# A minibinder against a chagasin domain protein from Malikia

Our target was a proteinase inhibitor I42 chagasin domain-containing protein from Malikia.

Here is its sequence, which may cover just one domain: MPKTYTREQARIGVRAGEQFTVELESNPTTGYQWQPDFDPAALRLVGRDFSLARAAAGAAMAVGGGGIERFRFESLAAGTSRLSFAYQRAWEPGVRDQAQFEINAAG

We began with this 92-residue minibinder: MSAAERALKALDDVFEAWRRFKSGGVSREDLKRALFELADALEAFQRENPEYDFGPFKAVVEKVHDDETLRKFMEAQYEAYQAIKRELESLQ

Structure prediction before any mutation:
Amino acid sequence: MPKTYTREQARIGVRAGEQFTVELESNPTTGYQWQPDFDPAALRLVGRDFSLARAAAGAAMAVGGGGIERFRFESLAAGTSRLSFAYQRAWEPGVRDQAQFEINAAG
Amino acid sequence: MSAAERALKALDDVFEAWRRFKSGGVSREDLKRALFELADALEAFQRENPEYDFGPFKAVVEKVHDDETLRKFMEAQYEAYQAIKRELESLQ
């Protein structure tokens, strides 16, 4: 599995050609989704999926019972680029949340 | 009928209503009615299973007054509703 980054790990180091995954918390029923924005010369979105989350047995209620959106990317070129996400509804103006990552790809 | 069984039926009813809505076989209000029952069923399930936190959506659906917005809502929600179905099935 490619290495997974969360919004708290906003600096991502990879090699050109490597894949990585970003996971973002997402509510399953509200109509909000994360929308990625990135330079298509630097990154390719190779997949996205959603899974329901729940508190692990014996853990505090840390997850909150929501969901996880996962985005798999491939780094296409050496260099530094920005990967941004906006949490929004497709039919309403406005952004409810944002996350940003700096991608440093080695050649 | 358990809360999980109620929610599973509500999900199946939403999926059937969505299929028919896309083909013009049921109205916006028919699909909204199925969504309202799903909201009630998920709320009941959460009361018994507080480790789950399904975000509120009944008020969002109440404010939808056109077919295109309802399509966008369902397109945004479809994978999440399928994930909820799989989770509830695993509890059976």

The site centered on a target loop running from N27 to Y32. To one side lay Q33 and a loop carrying R89, A90 and W91; to the other lay the strand residues F50 and L52, with R54 just beyond. The binder met this surface mainly with its fourth helix and the loop leading into its third.

Every structure here was modeled and every binding outcome predicted, with nothing measured. Each variant was compared with the parent sequence, meaning the best design up to that point.

## Helix 4 and the loop before it

We start with K72L, at a binder lysine that rested against target W91. In this binder, the swap had no appreciable effect on predicted binding. Leucine kept W91 and also reached target A90, so the lysine's hydrocarbon stem probably served well enough already. The lysine stayed.

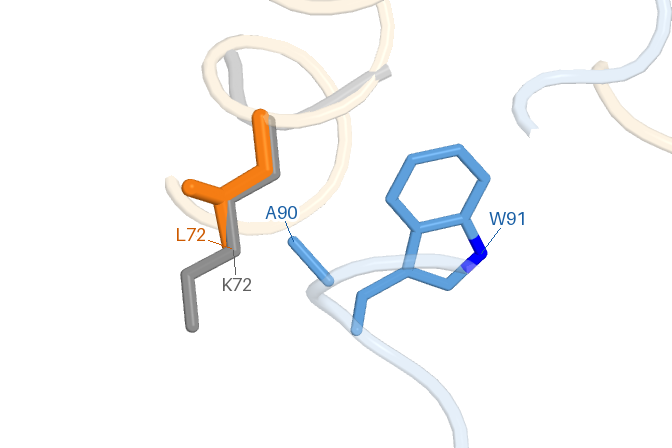
The K72L swap beside target A90 and W91, with the old side chain gray, the new one orange and target residues blue. The close-ups each come from a single predicted structure, whose polar contacts are dashed; the description keeps to bonds found in a majority of the models.

Next came V64L, at a binder loop residue with no lasting target contact. Carrying it, the binder was predicted to bind better than the parent sequence, so L64 was carried forward. The leucine made no lasting contact either. Elsewhere, binder Q77 settled against target G31 and lost its hydrogen bond to the target T29 backbone, while binder A76 left G31. The benefit may have been indirect, but the contacts don't explain it.

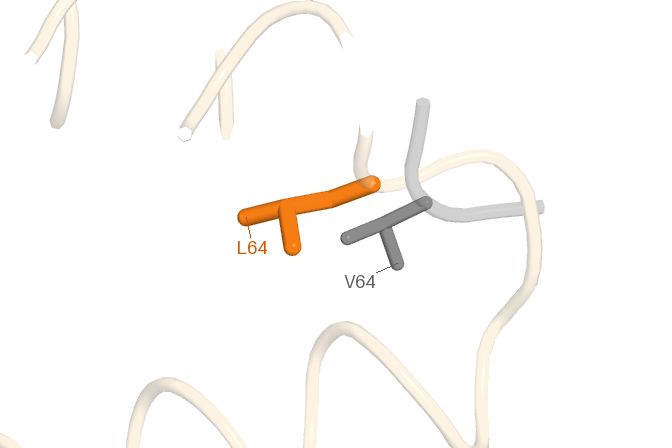
The V64L swap, with no target residue near enough to draw.

A80V enlarged a binder alanine that lay against target P28 and F50. This swap was expected to leave binding about as it was. Valine touched the same residues, while binder V60 lost target R89 and binder Q77 lost its packing against target G31. A little extra bulk apparently offered no net gain, and alanine stayed.

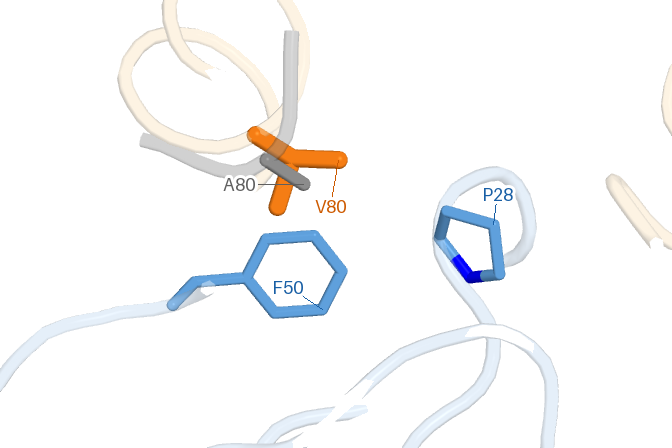
The A80V swap with target P28 and F50.

A76I replaced a binder alanine that touched target Q33 and hydrogen-bonded to it through the backbone. Introducing it lowered the predicted affinity, and it was dropped. Isoleucine reached target G31, Q33 and W91, but the hydrogen bond disappeared, as did the packing of binder Q77 against G31. Perhaps it was too large for so close an approach of the helix.

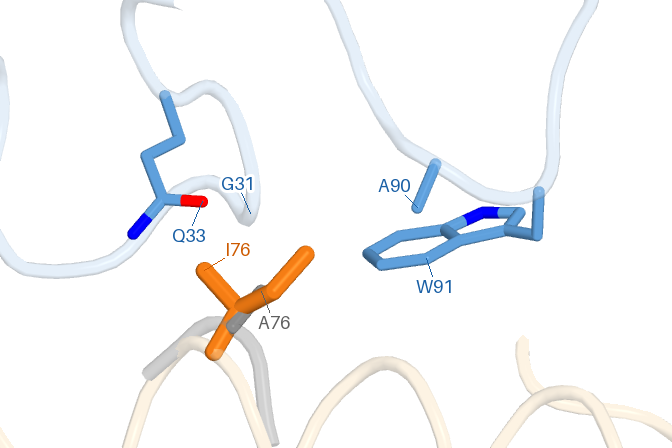
The A76I swap with target G31, Q33, A90 and W91.

## The binder loop facing target L52

F54Y added a hydroxyl to a binder ring that leaned on target L52, at a residue whose backbone hydrogen-bonded to target T29. With this variant, binding was expected to fall far below that of the parent sequence. Tyrosine kept the bond and packed against T29, but both it and binder Y52 lost target L52. A backbone bond between binder E51 and target A55 also went. Accommodating the hydroxyl may have displaced the loop, and phenylalanine was retained.

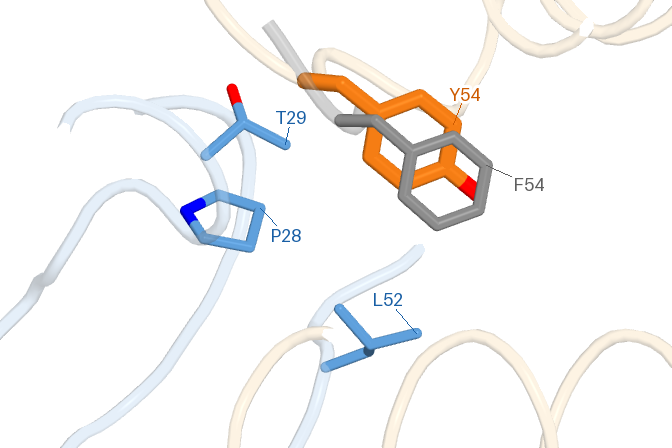
The F54Y swap with target P28, T29 and L52.

Nearby, Y52R replaced the binder tyrosine lying across target L52 and R54. In the model, it appeared to impair binding severely, and it was set aside. Arginine found no stable partner, and binder E51 traded its backbone bond with target A55 for simple packing. The likely costs were the loss of a broad aromatic face and a new positive charge near target R54.

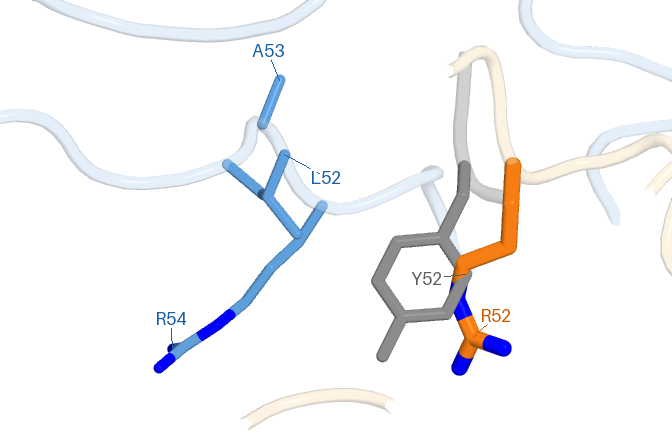
The Y52R swap with target L52, A53 and R54.

## Helix 4 around target P28

Y81F removed the hydroxyl from a binder tyrosine that only grazed target P28. When introduced, it improved predicted binding, and F81 joined the parent sequence. Phenylalanine still only brushed P28, while binder K72 gained target A90 and binder V60 lost target R89. The helix may have seated a little differently, though the contacts give no clear reason.

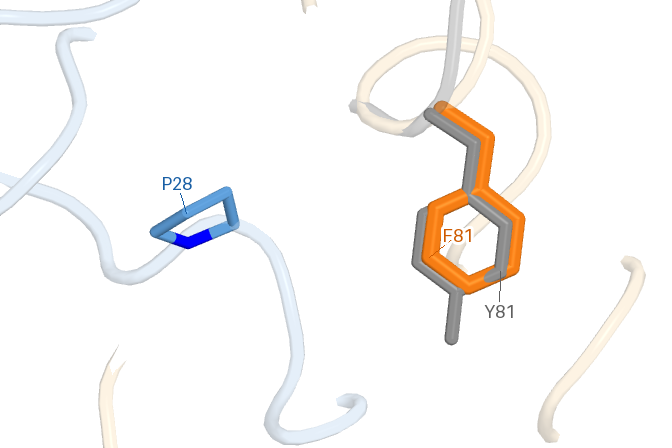
The Y81F swap with target P28.

A80K put a long, charged side chain in place of the binder alanine touching target P28 and F50. With lysine there, the binder was predicted to bind better than the parent sequence, and the swap was kept. Lysine retained both contacts, hydrogen-bonded to target S26 and the backbone of N27 and Y32, and packed against target E69 while forming a salt bridge with it. Binder F54 also gained packing against target T29. Lysine plausibly suited both parts of this spot, its stem crossing the nonpolar surface and its amine reaching the oxygens beyond.

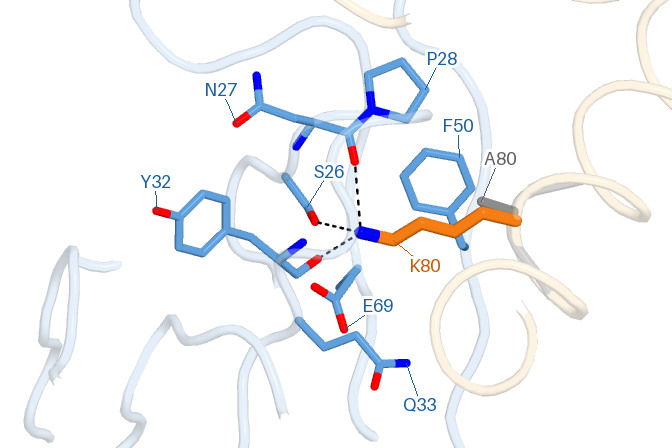
The A80K swap with target S26, N27, P28, Y32, F50 and E69.

Q77L replaced a binder glutamine that hydrogen-bonded to the backbone of target P28 and G31 and lay against T29 and G31. It was expected to weaken binding, so glutamine stayed. Leucine preserved the packing but could not make the bonds, and binder F54 and F73 lost packing against target T29 and G31, respectively. That stretch of target backbone probably needed a polar partner.

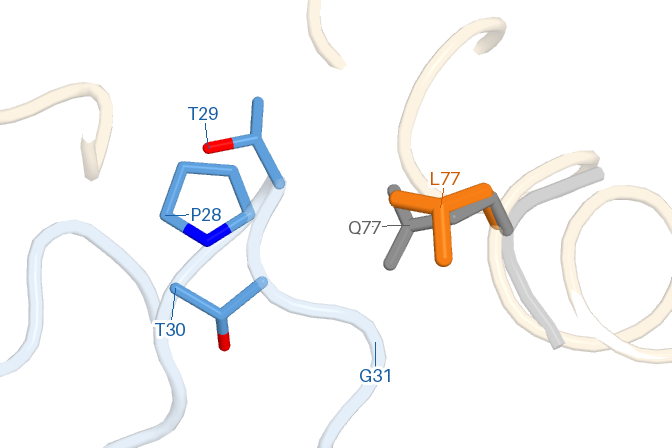
The Q77L swap with target P28, T29, T30 and G31.

## Across the binder loop and helix 4

Back in the binder loop, D53S shortened an aspartate that touched target M61. Introducing it left the computed affinity roughly unchanged. Serine only skimmed target P28, M61, G65 and G66, while binder L64 picked up target W91. The charge seemed to matter little here, and the parent sequence stood.

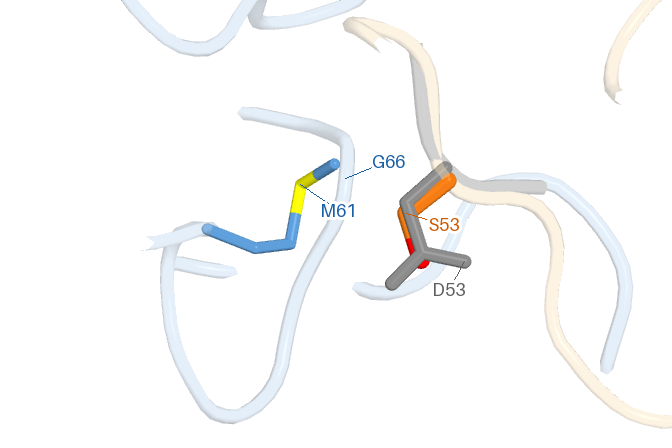
The D53S swap with target M61 and G66.

K80M exchanged the binder lysine, with its bonds to target S26, N27, Y32 and E69, for a flexible, uncharged chain. For this variant, binding was expected to decrease relative to the parent sequence, and it was not kept. Methionine still lay against target P28, F50 and E69, but made neither the hydrogen bonds nor the salt bridge. That points to the amine as the valuable part.

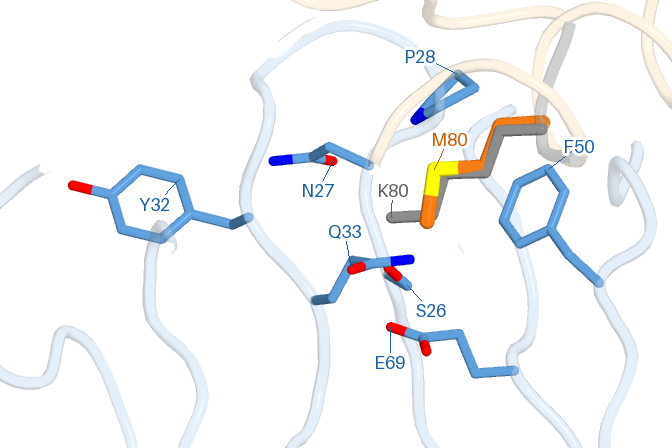
The K80M swap with target S26, N27, P28, Y32, F50 and E69.

K80L put a branched, nonpolar side chain in place of the same lysine and its polar links. It appeared to impair modeled binding greatly, and lysine remained. Leucine touched only target P28 and F50, and binder Q77 lost its packing against target G31. An awkward shape may have compounded the loss of the amine.

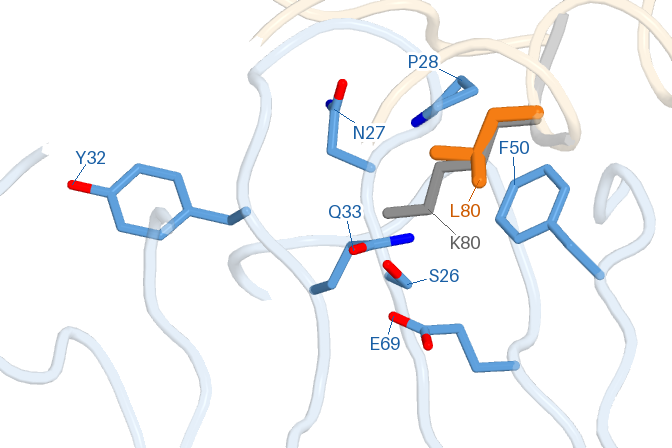
The K80L swap with target S26, N27, P28, Y32, F50 and E69.

F54Y then returned on the newer parent sequence, where the binder phenylalanine touched target P28, T29 and L52 and still had its backbone bond to T29. When introduced here, the swap impaired predicted binding and was again dropped. Tyrosine kept all those contacts, so they don't explain the result. One possibility is a cost for pulling the hydroxyl out of water.

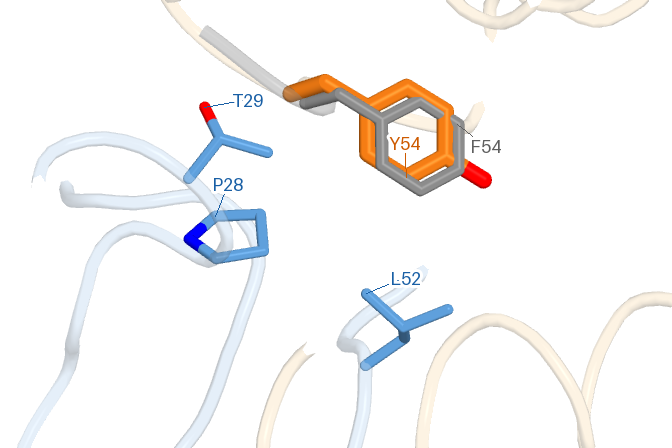
The F54Y swap with target P28, T29 and L52.

K80Y placed an aromatic ring where the binder lysine reached past target P28 and F50 to E69. Carrying it, the binder was predicted to bind far worse than the parent sequence, which stood. Tyrosine lay against target P28, T29 and L52, with none of lysine's polar bonds. Binder Y52 gained a hydrogen bond to target R54, but binder F73, A76 and Q77 each lost some packing, suggesting that the ring disturbed the seating of the helix.

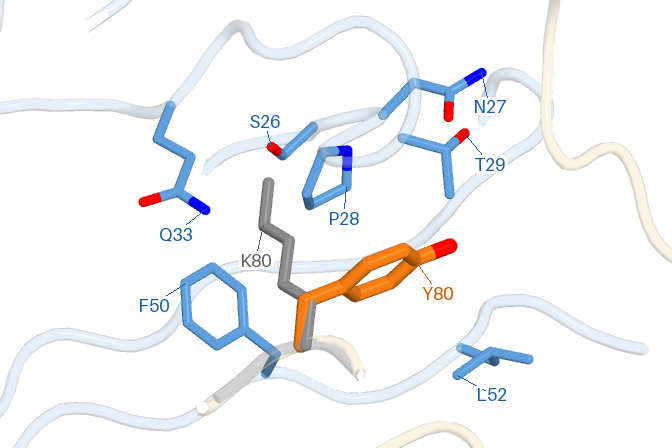
The K80Y swap with target S26, N27, P28, T29, F50 and L52.

Q77H offered another polar side chain where the binder glutamine bonded to the backbone of target P28 and G31. It was expected to weaken binding sharply and was discarded. Histidine kept glutamine's bonds and packing, although binder F54 and A76 lost packing against target T29 and Q33, respectively. The contacts hardly account for so large a drop; perhaps the rigid ring made those bonds only with strain.

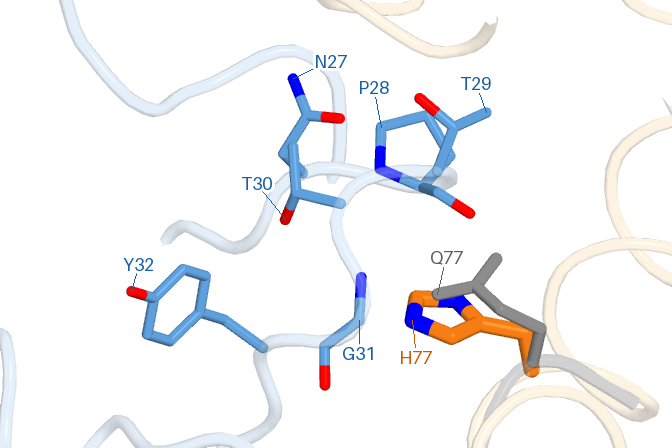
The Q77H swap with the target loop from N27 to Y32.

K80V shortened the binder side chain that reached target S26, N27, Y32 and E69. Introducing it lowered the predicted affinity, so lysine was retained. Valine touched just target P28 and F50. Binder Q77 lost its bond to P28, and binder F54 and P56 lost packing against target T29 and T30, respectively. This fits the earlier tie between valine and alanine, since neither could supply lysine's polar bonds.

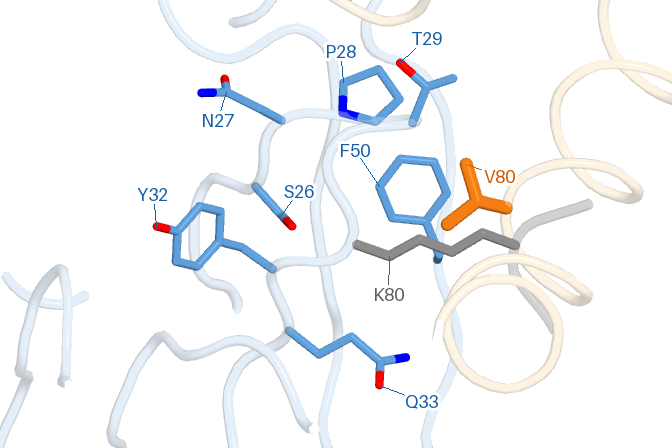
The K80V swap with target S26, N27, P28, Y32 and F50.

## Helix 4 beside target W91 and Q33

K72W brought a large ring to the binder lysine that now rested on target A90 and W91. With this variant, binding was expected to stay about level with the parent sequence, which was kept. Tryptophan touched the same residues. As with leucine, extra nonpolar surface apparently added little here.

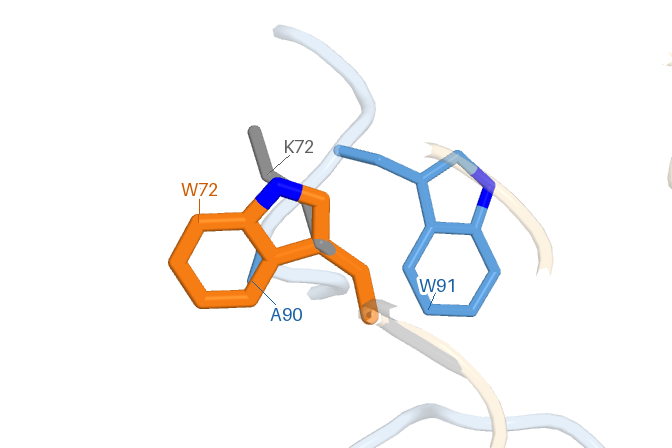
The K72W swap with target A90 and W91.

A76V enlarged the binder alanine that touched target G31 and Q33 and made a backbone bond to Q33. It appeared to have essentially no effect on modeled binding, and alanine stayed. Valine kept the packing but lost the bond, and binder K80 lost its packing against target E69. Isoleucine had lost that same bond, so its larger size may better explain its poorer result, though the parent sequences differed.

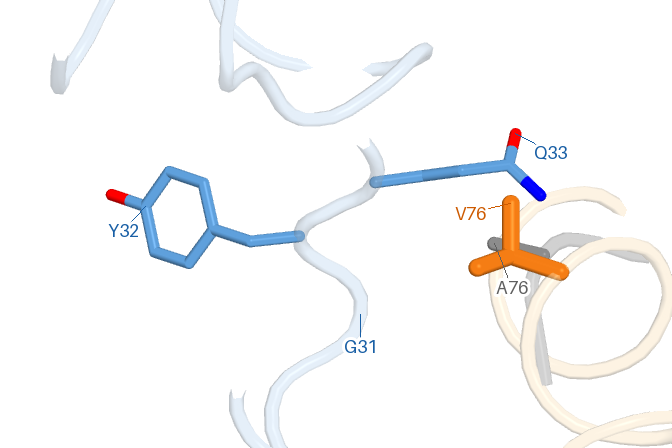
The A76V swap with target G31, Y32 and Q33.

## The whole interface

The best design carried V64L, Y81F and A80K. It was predicted to bind far better than the starting design, with a confidently modeled interface.

Here is its sequence: MSAAERALKALDDVFEAWRRFKSGGVSREDLKRALFELADALEAFQRENPEYDFGPFKAVVEKLHDDETLRKFMEAQYEKFQAIKRELESLQ

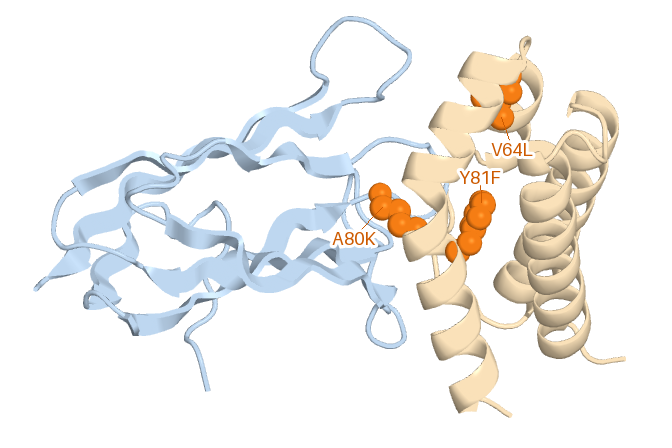
The whole final complex, with the target pale blue, the binder pale orange and the side chains changed from the start as orange spheres.

So what did this target want from a binder? At the center, the predictions favored lysine at binder position 80, crossing target P28 and F50 to bond with S26, E69 and the loop backbone. Beside it they favored glutamine at 77, bonding to the backbone of target P28 and G31. In the binder loop, they preferred tyrosine at 52 and phenylalanine at 54, both against target L52. They also favored leucine at binder position 64 and phenylalanine at 81, probably for indirect reasons.

Binder positions 53 and 72 tolerated the swaps tried, and 76 accepted a small side chain, alanine or valine. The predictions argued against isoleucine at 76, arginine at 52, a ring hydroxyl at 54, leucine or histidine at 77, and trading the lysine at 80 for a nonpolar or aromatic side chain.